# Working through minibinder mutations against a TetR family regulator

The target, a TetR family transcriptional regulator from Parvibaculaceae: MKSAKGKKRAEEILDAATQILVEEGYGGFSMRRVAEALSMRLSNVQYYFGGPGELLSALFDRALERSIAAFKSRPAQGSLEDLIRFILDEQQPQDYCLMFWELWALAARDEEINAVMARYYAQYQKQIEYVLSKAVPGLAPGARRRRAVLIMSLMEGLSLFRGVEGRLDIPARQLDKDVVEAVTRIAAG

The starting binder, 65 residues forming two helices and a connecting loop: MTEDEKEYAKSLRYLIRATSKLVERKERMAANYPDNEDVQEFYKNQIKTIKKEIRGYERELRALE

Predicted complex (target, then binder):
């Protein structure tokens, strides 16, 4: 009950922070800018997140939680194709891709953000491995991990092209079909 | 241990260290606001989830020994 109220306000802060990060990049990102965007006192924002690092960490943790929740809401749990199509759909909003590109850049220079990124991709890899264990029964654990890394790498690289209007010079629908086929071949070995 | 298993063990040790530092940070943030129930619940849920992940990494690492 009280946790629901605090969670709602924390979510509003994270939404504003995401928008600032997407529109202005890390250079425009600050606790004061978040407070200004919400017409809140700086001290109120700091009451939930102590500084920019904690806010960024929470923002990326939330992205992980939302991705996992969205995946589990699908009726065809466990299918490799369903997982891939879910990931492709997640790449449709440009703001979402821009947020993760900032994560990748920041993680290279910030140990705490790198830890969040490592956690995120460890969980992402486990989701792919779980689906692989169902799709390719008997696959040795080392082979499963390697194929999961390849699939994850392919999907993350696609965001550079699918996530920005004008970067693709081919029909996205045909590319999506080709991606599903490519992932299926990686899974089969 | 195979070469794959050795590399996985190194990855698990890194994940345990990195996510343990995240838990420590979140615990410190919660400690700074002991009377704020909303902050406590927010961090409590995150910490619980991450600690469960750490225990999973630790189990996998032990299985490789």
């Amino acid at each position: 009950m009280k946790s629901a109220k605090g969670k709602k306000r924390a979510e509003e802060i994270l939404d504003a922070a995401t928008q600032i990060l997407v529109e202005e990049g890390y250079g425009g990102f600050s606790m004061r800018r978040v407070a200004e965007a919400l017409s809140m006192r700086l001290s109120n924002v700091q009451y939930y997140f102590g500084g920019p690092g904690e806010l960024l960490s929470a923002l990326f943790d939330r992205a992980l939680e939302r991705s996992i929740a969205a995946f589990k809401s699908r009726p065809a749990q466990g299918s490799l194709e369903d997982l891939i199509r879910f990931i492709l759909d997640e790449q449709q909003p440009q703001d979402y891709c821009l947020m993760f590109w900032e994560l990748w850049a920041l993680a290279a220079r910030d140990e705490e953000i790198n830890a969040v990124m490592a956690r995120y991709y460890a969980q992402y890899q486990k989701q792919i491995e779980y689906v692989l264990s169902k799709a390719v029964p008997g696959l040795a654990p080392g082979a499963r991990r390697r194929r999961a890394v390849l699939i994850m790498s392919l999907m993350e690289g696609l965001s550079l092209f699918r996530g920005v209007e004008g970067r693709l010079d081919i029909p996205a629908r045909q590319l999506d079909k080709d991606v599903v086929e490519a992932v299926t071949r990686i899974a089969a070995g | 241990m195979t070469e794959d298993e050795k590399e996985y063990a190194k990855s698990l040790r890194y994940l345990i260290r990195a996510t343990s530092k995240l838990v420590e940070r979140k615990e410190r943030m919660a400690a700074n606001y002991p009377d704020n129930e909303d902050v406590q619940e927010f961090y409590k849920n995150q910490i619980k989830t991450i600690k469960k992940e750490i225990r999973g990494y630790e189990r996998e690492l032990r299985a490789l020994e």

The target site is mostly helical. It includes an aromatic patch (Tyr47, Tyr48, Phe49) near Glu54, a stretch from Glu112 to Lys126, and the basic pair Arg145 and Arg146. All structures and binding effects here, however plausible, are computed rather than measured.

Each round mutates the reference, meaning the best design so far. The first reference is the starting binder, which cannot be placed reliably on the target.

## Round 1

Binder Asp38, in helix 2, has no dependable contacts. Does D38V improve recognition of the target?

Prediction: No, recognition worsens. Valine removes a negative charge, but the binder's placement stays uncertain, so contacts cannot explain the decline. Asp38 stays.

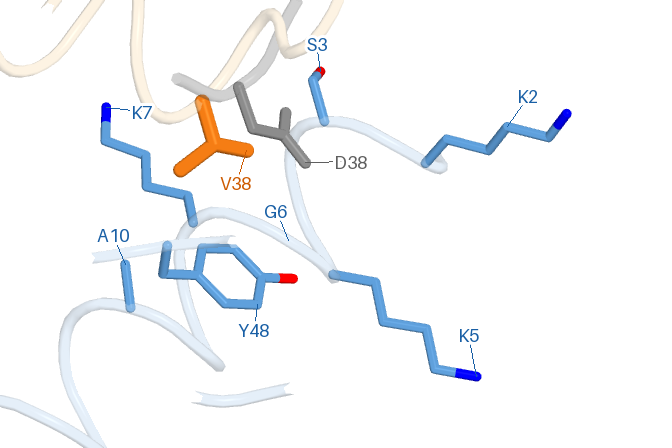
D38V near target Gly6, Lys7 and Tyr48, with the old side chain gray, the new one orange and target residues blue. In every panel, a dashed line is a polar contact in that particular model; the text goes by what most predictions agree on, which may be fewer bonds.

## Round 2

Binder Glu41, also in helix 2, has no established partner. After the charge reversal E41K, how well does the binder bind?

Prediction: Probably less well than before. No reliable arrangement emerges to suggest why, and the mutation is dropped.

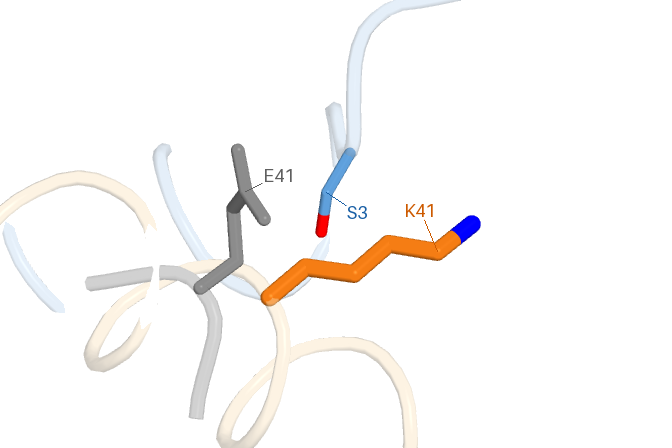
E41K shown with target Ser3.

## Round 3

Binder Glu37 and Tyr43 lie in helix 2, their contacts unknown. What do E37Q and Y43D do to the interaction?

Prediction: Nothing notable. One acid is removed and another added, and the binder still has no settled position. The reference is unchanged.

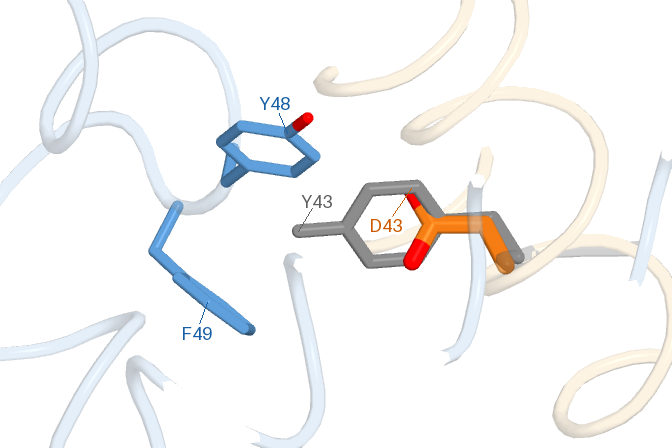
Y43D near target Tyr48 and Phe49.

## Round 4

Neither binder Tyr33, in the loop, nor Tyr57, in helix 2, has assignable contacts. If you ordered the Y33R and Y57W variant, should you expect better or worse binding than the reference?

Prediction: Far better. The binder now adopts a definite position. Its Arg33 forms a salt bridge with target Glu54, hydrogen-bonds to the Tyr47 backbone and lies against Tyr48 and Phe49. Its Trp57 rests on target Arg119 and Ala122.

Arginine plausibly suits an aromatic patch bordered by an acid, while tryptophan offers a broad face to the target's arginine. Neither can be credited alone, and both are carried forward.

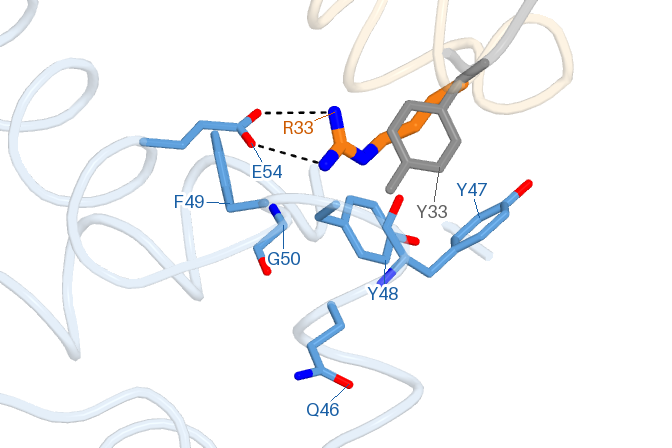
Y33R among target Tyr47, Tyr48, Phe49 and Glu54.

## Round 5

Binder Thr2, near the chain's start, has no regular partner. In helix 1, Glu5 grazes target Arg145 and Arg25 pairs with target Glu112. In helix 2, Phe42 sits against target Leu14, Phe49 and Ala58. Do T2S, E5D, R25K and F42R make the binder less effective?

Prediction: No, more effective. Ser2 stays free, Asp5 forms a salt bridge with target Arg145, and Lys25 preserves the Glu112 pairing. Arg42 still touches target Phe49, adding a salt bridge to Glu54 and a hydrogen bond to the Tyr48 backbone. Binder Asn36 and Asp38 gain hydrogen bonds to target Tyr47, while binder Arg33 loses its aromatic packing.

The new charge pairs may account for the gain, though no mutation is isolated. All four join the reference.

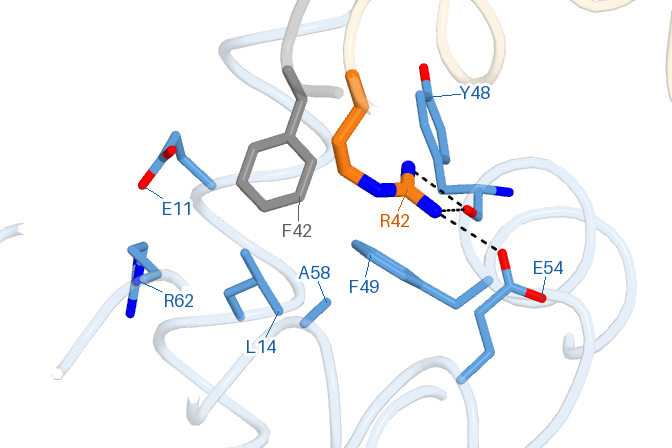
F42R among target Leu14, Tyr48, Phe49 and Glu54.

## Round 6

Binder Asp4, in helix 1, touches target Gly142 and pairs with Arg146. Binder Arg33 pairs with target Glu54. Do D4Q and R33S improve recognition?

Prediction: No, recognition worsens sharply. Gln4 manages a hydrogen bond to target Arg146, but Ser33 makes no lasting contact. Losing salt bridges at both ends of the interface is the likely cause. Neither mutation is kept.

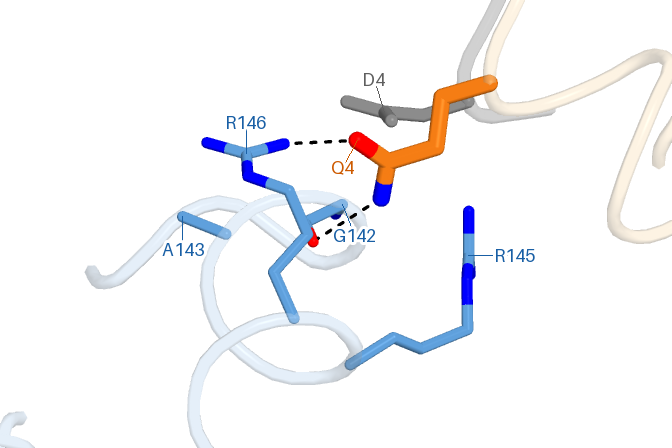
D4Q beside target Gly142, Arg145 and Arg146.

## Round 7

Binder Arg42 engages target Tyr48, Phe49 and Glu54. After R42E, how well does the binder bind?

Prediction: Probably far less well. Glu42 loses those contacts and only brushes target Lys7, while binder Asp38 leaves target Tyr47. The new carboxylate is probably repelled by target Glu54 and poorly suited to the aromatic patch. Arg42 stays.

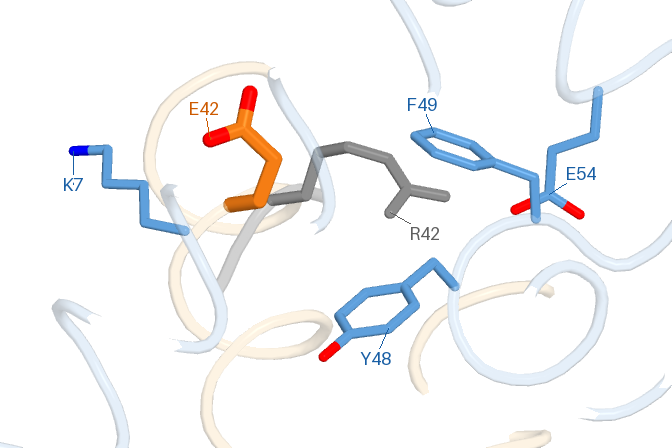
R42E with target Lys7, Tyr48, Phe49 and Glu54.

## Round 8

In binder helix 1, Tyr8 contacts target Lys126 and Arg145, and Leu22 rests on target Glu112 and Ala115. Binder Asn36, in the loop, and Asp38 both hydrogen-bond to target Tyr47. What do Y8W, L22R, N36W and D38F do to the interaction?

Prediction: They loosen it greatly, and the binder can no longer be placed reliably. Every replacement is larger, so crowding and lost hydrogen bonds are plausible causes, but blame cannot be apportioned. All are discarded.

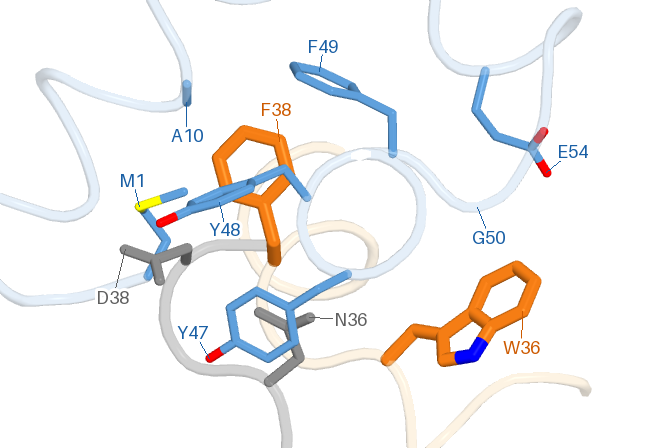
D38F and N36W near target Tyr47, Tyr48 and Phe49.

## Round 9

Binder Asn36 hydrogen-bonds to target Tyr47, including its backbone, and Glu60 in binder helix 2 pairs with target Lys126. Would a variant ordered with N36D and E60L bind better or worse than the reference?

Prediction: Far worse, with no dependable docked structure. Aspartate lacks asparagine's side-chain hydrogen-bond donor, and leucine cannot form a salt bridge. Either loss could matter, and the reference stands.

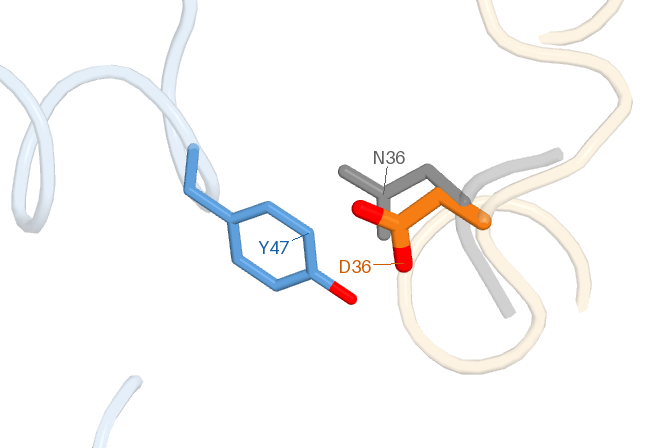
N36D beside target Tyr47, with the variant laid onto the earlier design's pose.

## Round 10

Binder Tyr8 hydrogen-bonds to target Lys126 and leans on Arg145, while binder Glu60 pairs with the same lysine. Do Y8S and E60Q make the binder less effective?

Prediction: Yes, less effective. Ser8 scarcely reaches target Arg145, and Gln60 has no consistent partner. Releasing target Lys126 and removing the ring's packing probably explain the decline. Both mutations are dropped.

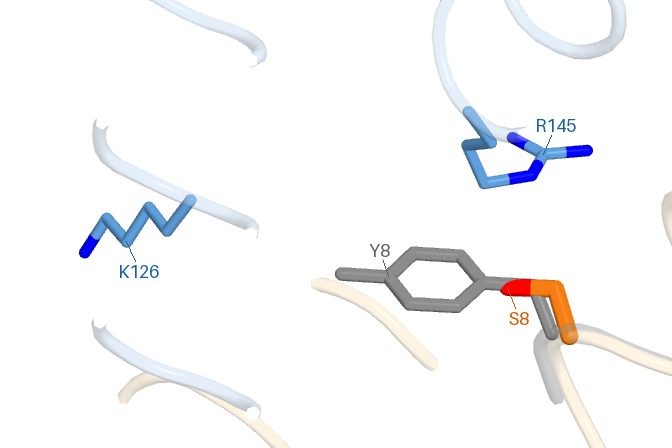
Y8S with target Lys126 and Arg145.

## Round 11

Binder Arg42 combines polar contacts to target Tyr48 and Glu54 with packing against Phe49. Does R42L improve recognition?

Prediction: No, recognition is essentially unaffected. Leu42 settles against target Leu14 and Phe49, and binder Arg33 takes over hydrogen bonding to the target's Tyr48 backbone. Together these may offset the lost salt bridge. Hydrogen bonds from binder Asn36 and Asp38 to the target's Tyr47 side chain also disappear, suggesting they are dispensable. The reference keeps Arg42.

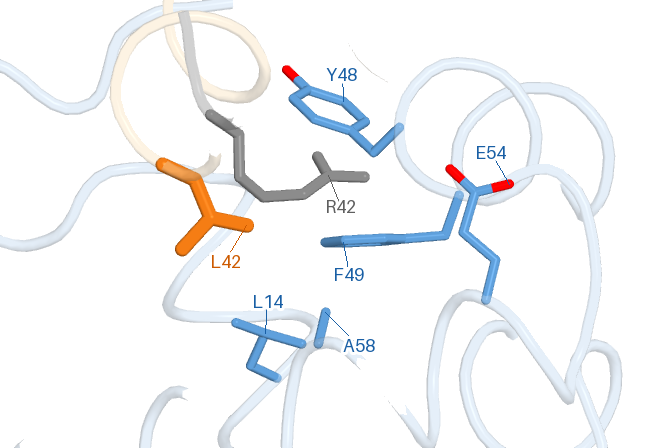
R42L among target Leu14, Tyr48, Phe49 and Glu54.

## Round 12

Binder Asp4 and Arg33 pair with target Arg146 and Glu54, respectively. Binder Leu22 touches target Glu112 and Ala115, and Val39 in binder helix 2 touches target Tyr48. After D4G, L22K, R33Y and V39A, how well does the binder bind?

Prediction: Probably much less well, and its position becomes uncertain. Removing the same salt bridges as in round 6 offers one explanation, although altered packing at binder positions 22 and 39 could contribute. None is retained.

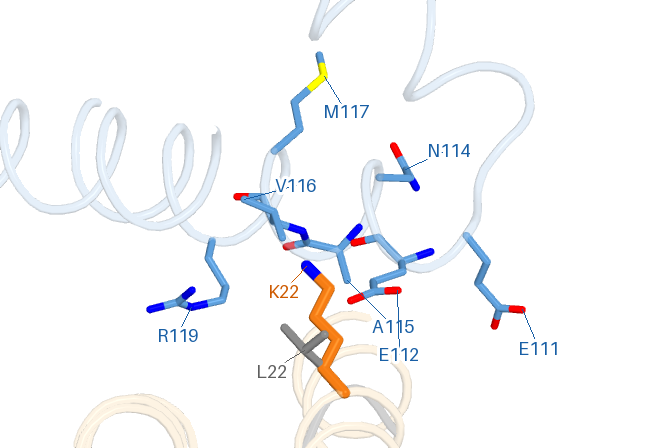
L22K near target Glu112, Ala115 and Val116, with the variant laid onto the earlier design's pose.

## Round 13

Binder Ala18, in helix 1, grazes target Ala115. Binder Asp38 lies against target Gly6, Tyr47 and Tyr48. What do A18F and D38R do to the interaction?

Prediction: They loosen it greatly. Phe18 only skims target Asn114, and Arg38 keeps target Gly6 and Tyr48 but loses Tyr47. Binder Leu15 and Val39 come away from target Ala122 and Tyr48, respectively. One or both bulky replacements may disturb how the helices sit. The reference stands.

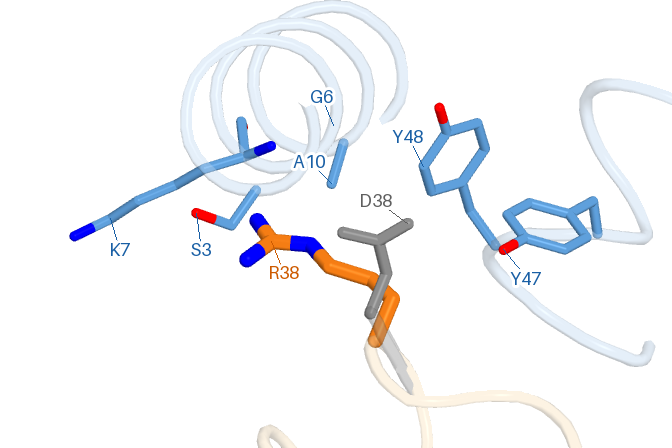
D38R near target Gly6, Lys7, Tyr47 and Tyr48.

## Round 14

Binder Thr19, in helix 1, rests against target Arg119. If you ordered the T19S variant, should you expect better or worse binding?

Prediction: Better. Ser19, lacking threonine's methyl group, makes only glancing contact with that arginine. It might leave the target side chain more room, but the contacts do not establish a reason. T19S is carried forward.

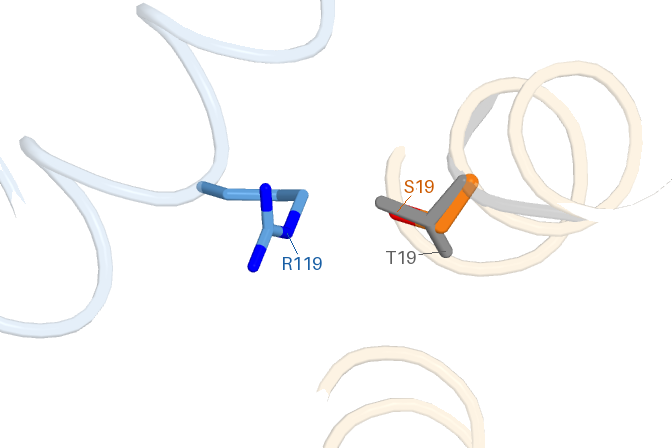
T19S beside target Arg119.

## Round 15

In this reference, binder Asp38 touches target Gly6 and Tyr48, while binder Gln46, in helix 2, just reaches target Asp61. Do D38V and Q46S make the binder less effective?

Prediction: No, more effective. Both replacements keep the same partners, so the contacts explain little. Valine may suit the target's Tyr48 ring better than a carboxylate, which is costly to strip of water.

D38V alone was unfavorable in round 1, so either its effect depends on the surrounding design or Q46S supplies the gain. Both enter the reference.

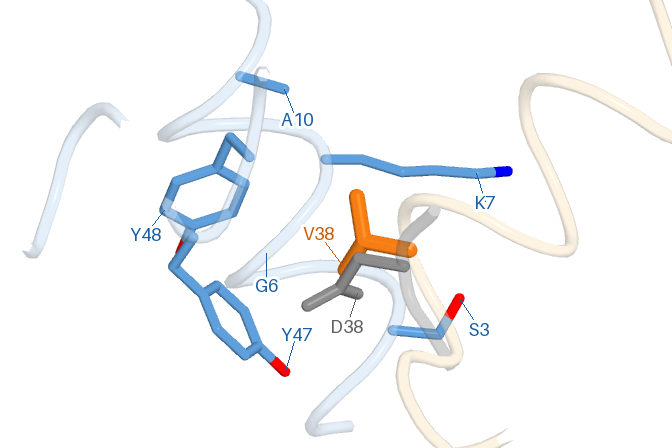
D38V with target Gly6, Tyr47 and Tyr48.

## Round 16

Binder Asp4 touches target Gly142 and pairs with Arg146, and Ile50 in binder helix 2 lies against target Arg119. Do D4K and I50V improve recognition?

Prediction: No, recognition worsens. Val50 still meets target Arg119, but Lys4 puts a positive charge near target Arg146. Repulsion in place of a salt bridge is the likelier cause, though I50V is not tested separately. Neither is kept.

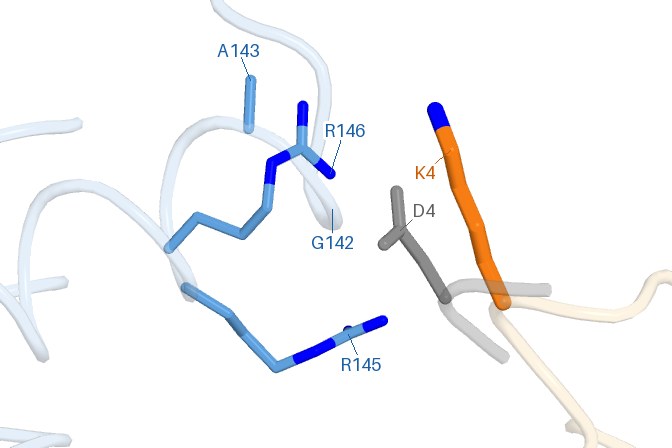
D4K beside target Gly142, Arg145 and Arg146.

## Round 17

Binder Glu41 brushes target Lys7, and binder Tyr43 touches and hydrogen-bonds to target Glu54. After E41D and Y43L, how well does the binder bind?

Prediction: Probably about as well as before. Asp41 gains a salt bridge with target Lys7, which binder Val38 now also touches, while Leu43 has no stable contact. Gain and loss may cancel. The reference is unchanged.

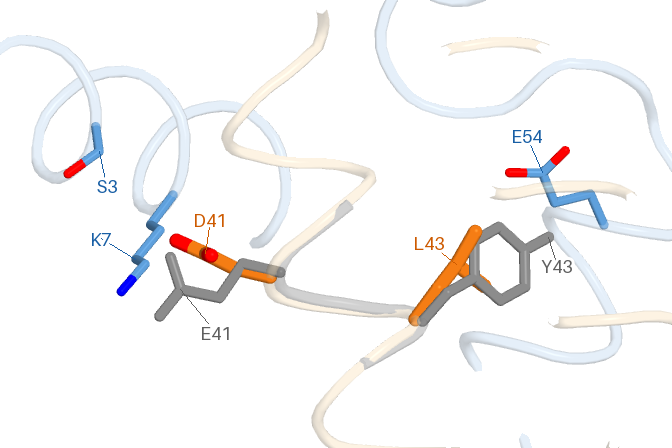
E41D and Y43L with target Ser3, Lys7 and Glu54.

## What this target wants from a binder

The best design comes from round 15 and is predicted to bind far better than the start. It carries T2S, E5D, T19S, R25K, Y33R, D38V, F42R, Q46S and Y57W.

Its sequence: MSEDDKEYAKSLRYLIRASSKLVEKKERMAANRPDNEVVQERYKNSIKTIKKEIRGWERELRALE

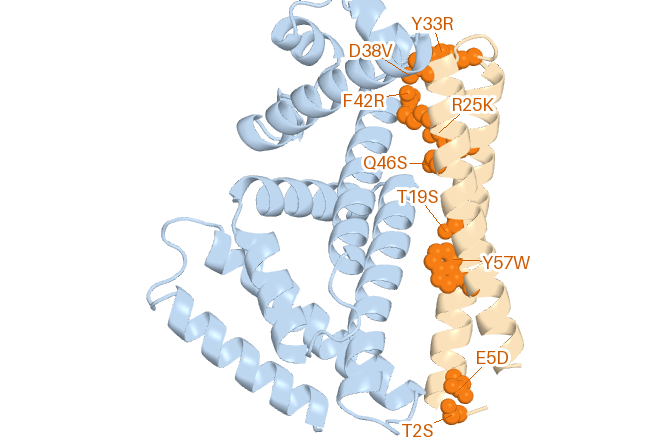
The whole final complex, with the target pale blue, the binder pale orange and side chains that differ from the start as orange spheres.

The predictions favor locally matched charges. Binder acids at 4, 5, 53 and 60 meet target Arg146, Arg145, Arg119 and Lys126, respectively. Binder Lys25 and Lys26 meet target Glu112 and Asp61, and binder Arg33 meets target Glu54.

At the aromatic patch, they favor arginine or leucine at binder position 42, alongside an Asn36 that hydrogen-bonds to the target's Tyr47 backbone and compact valines at 38 and 39 against target Tyr48. Farther along, binder Tyr8, Leu15, Ile50 and Trp57 supply aromatic and hydrophobic packing, and serine is preferred to threonine at 19.

The clearest thing to avoid in these models is glutamate at binder position 42. Evidence from combined mutations also argues against losing the charges at 4 and 33, placing lysine at 4, giving up the binder's contacts with target Lys126, or introducing bulky side chains at binder positions 18, 36 and 38.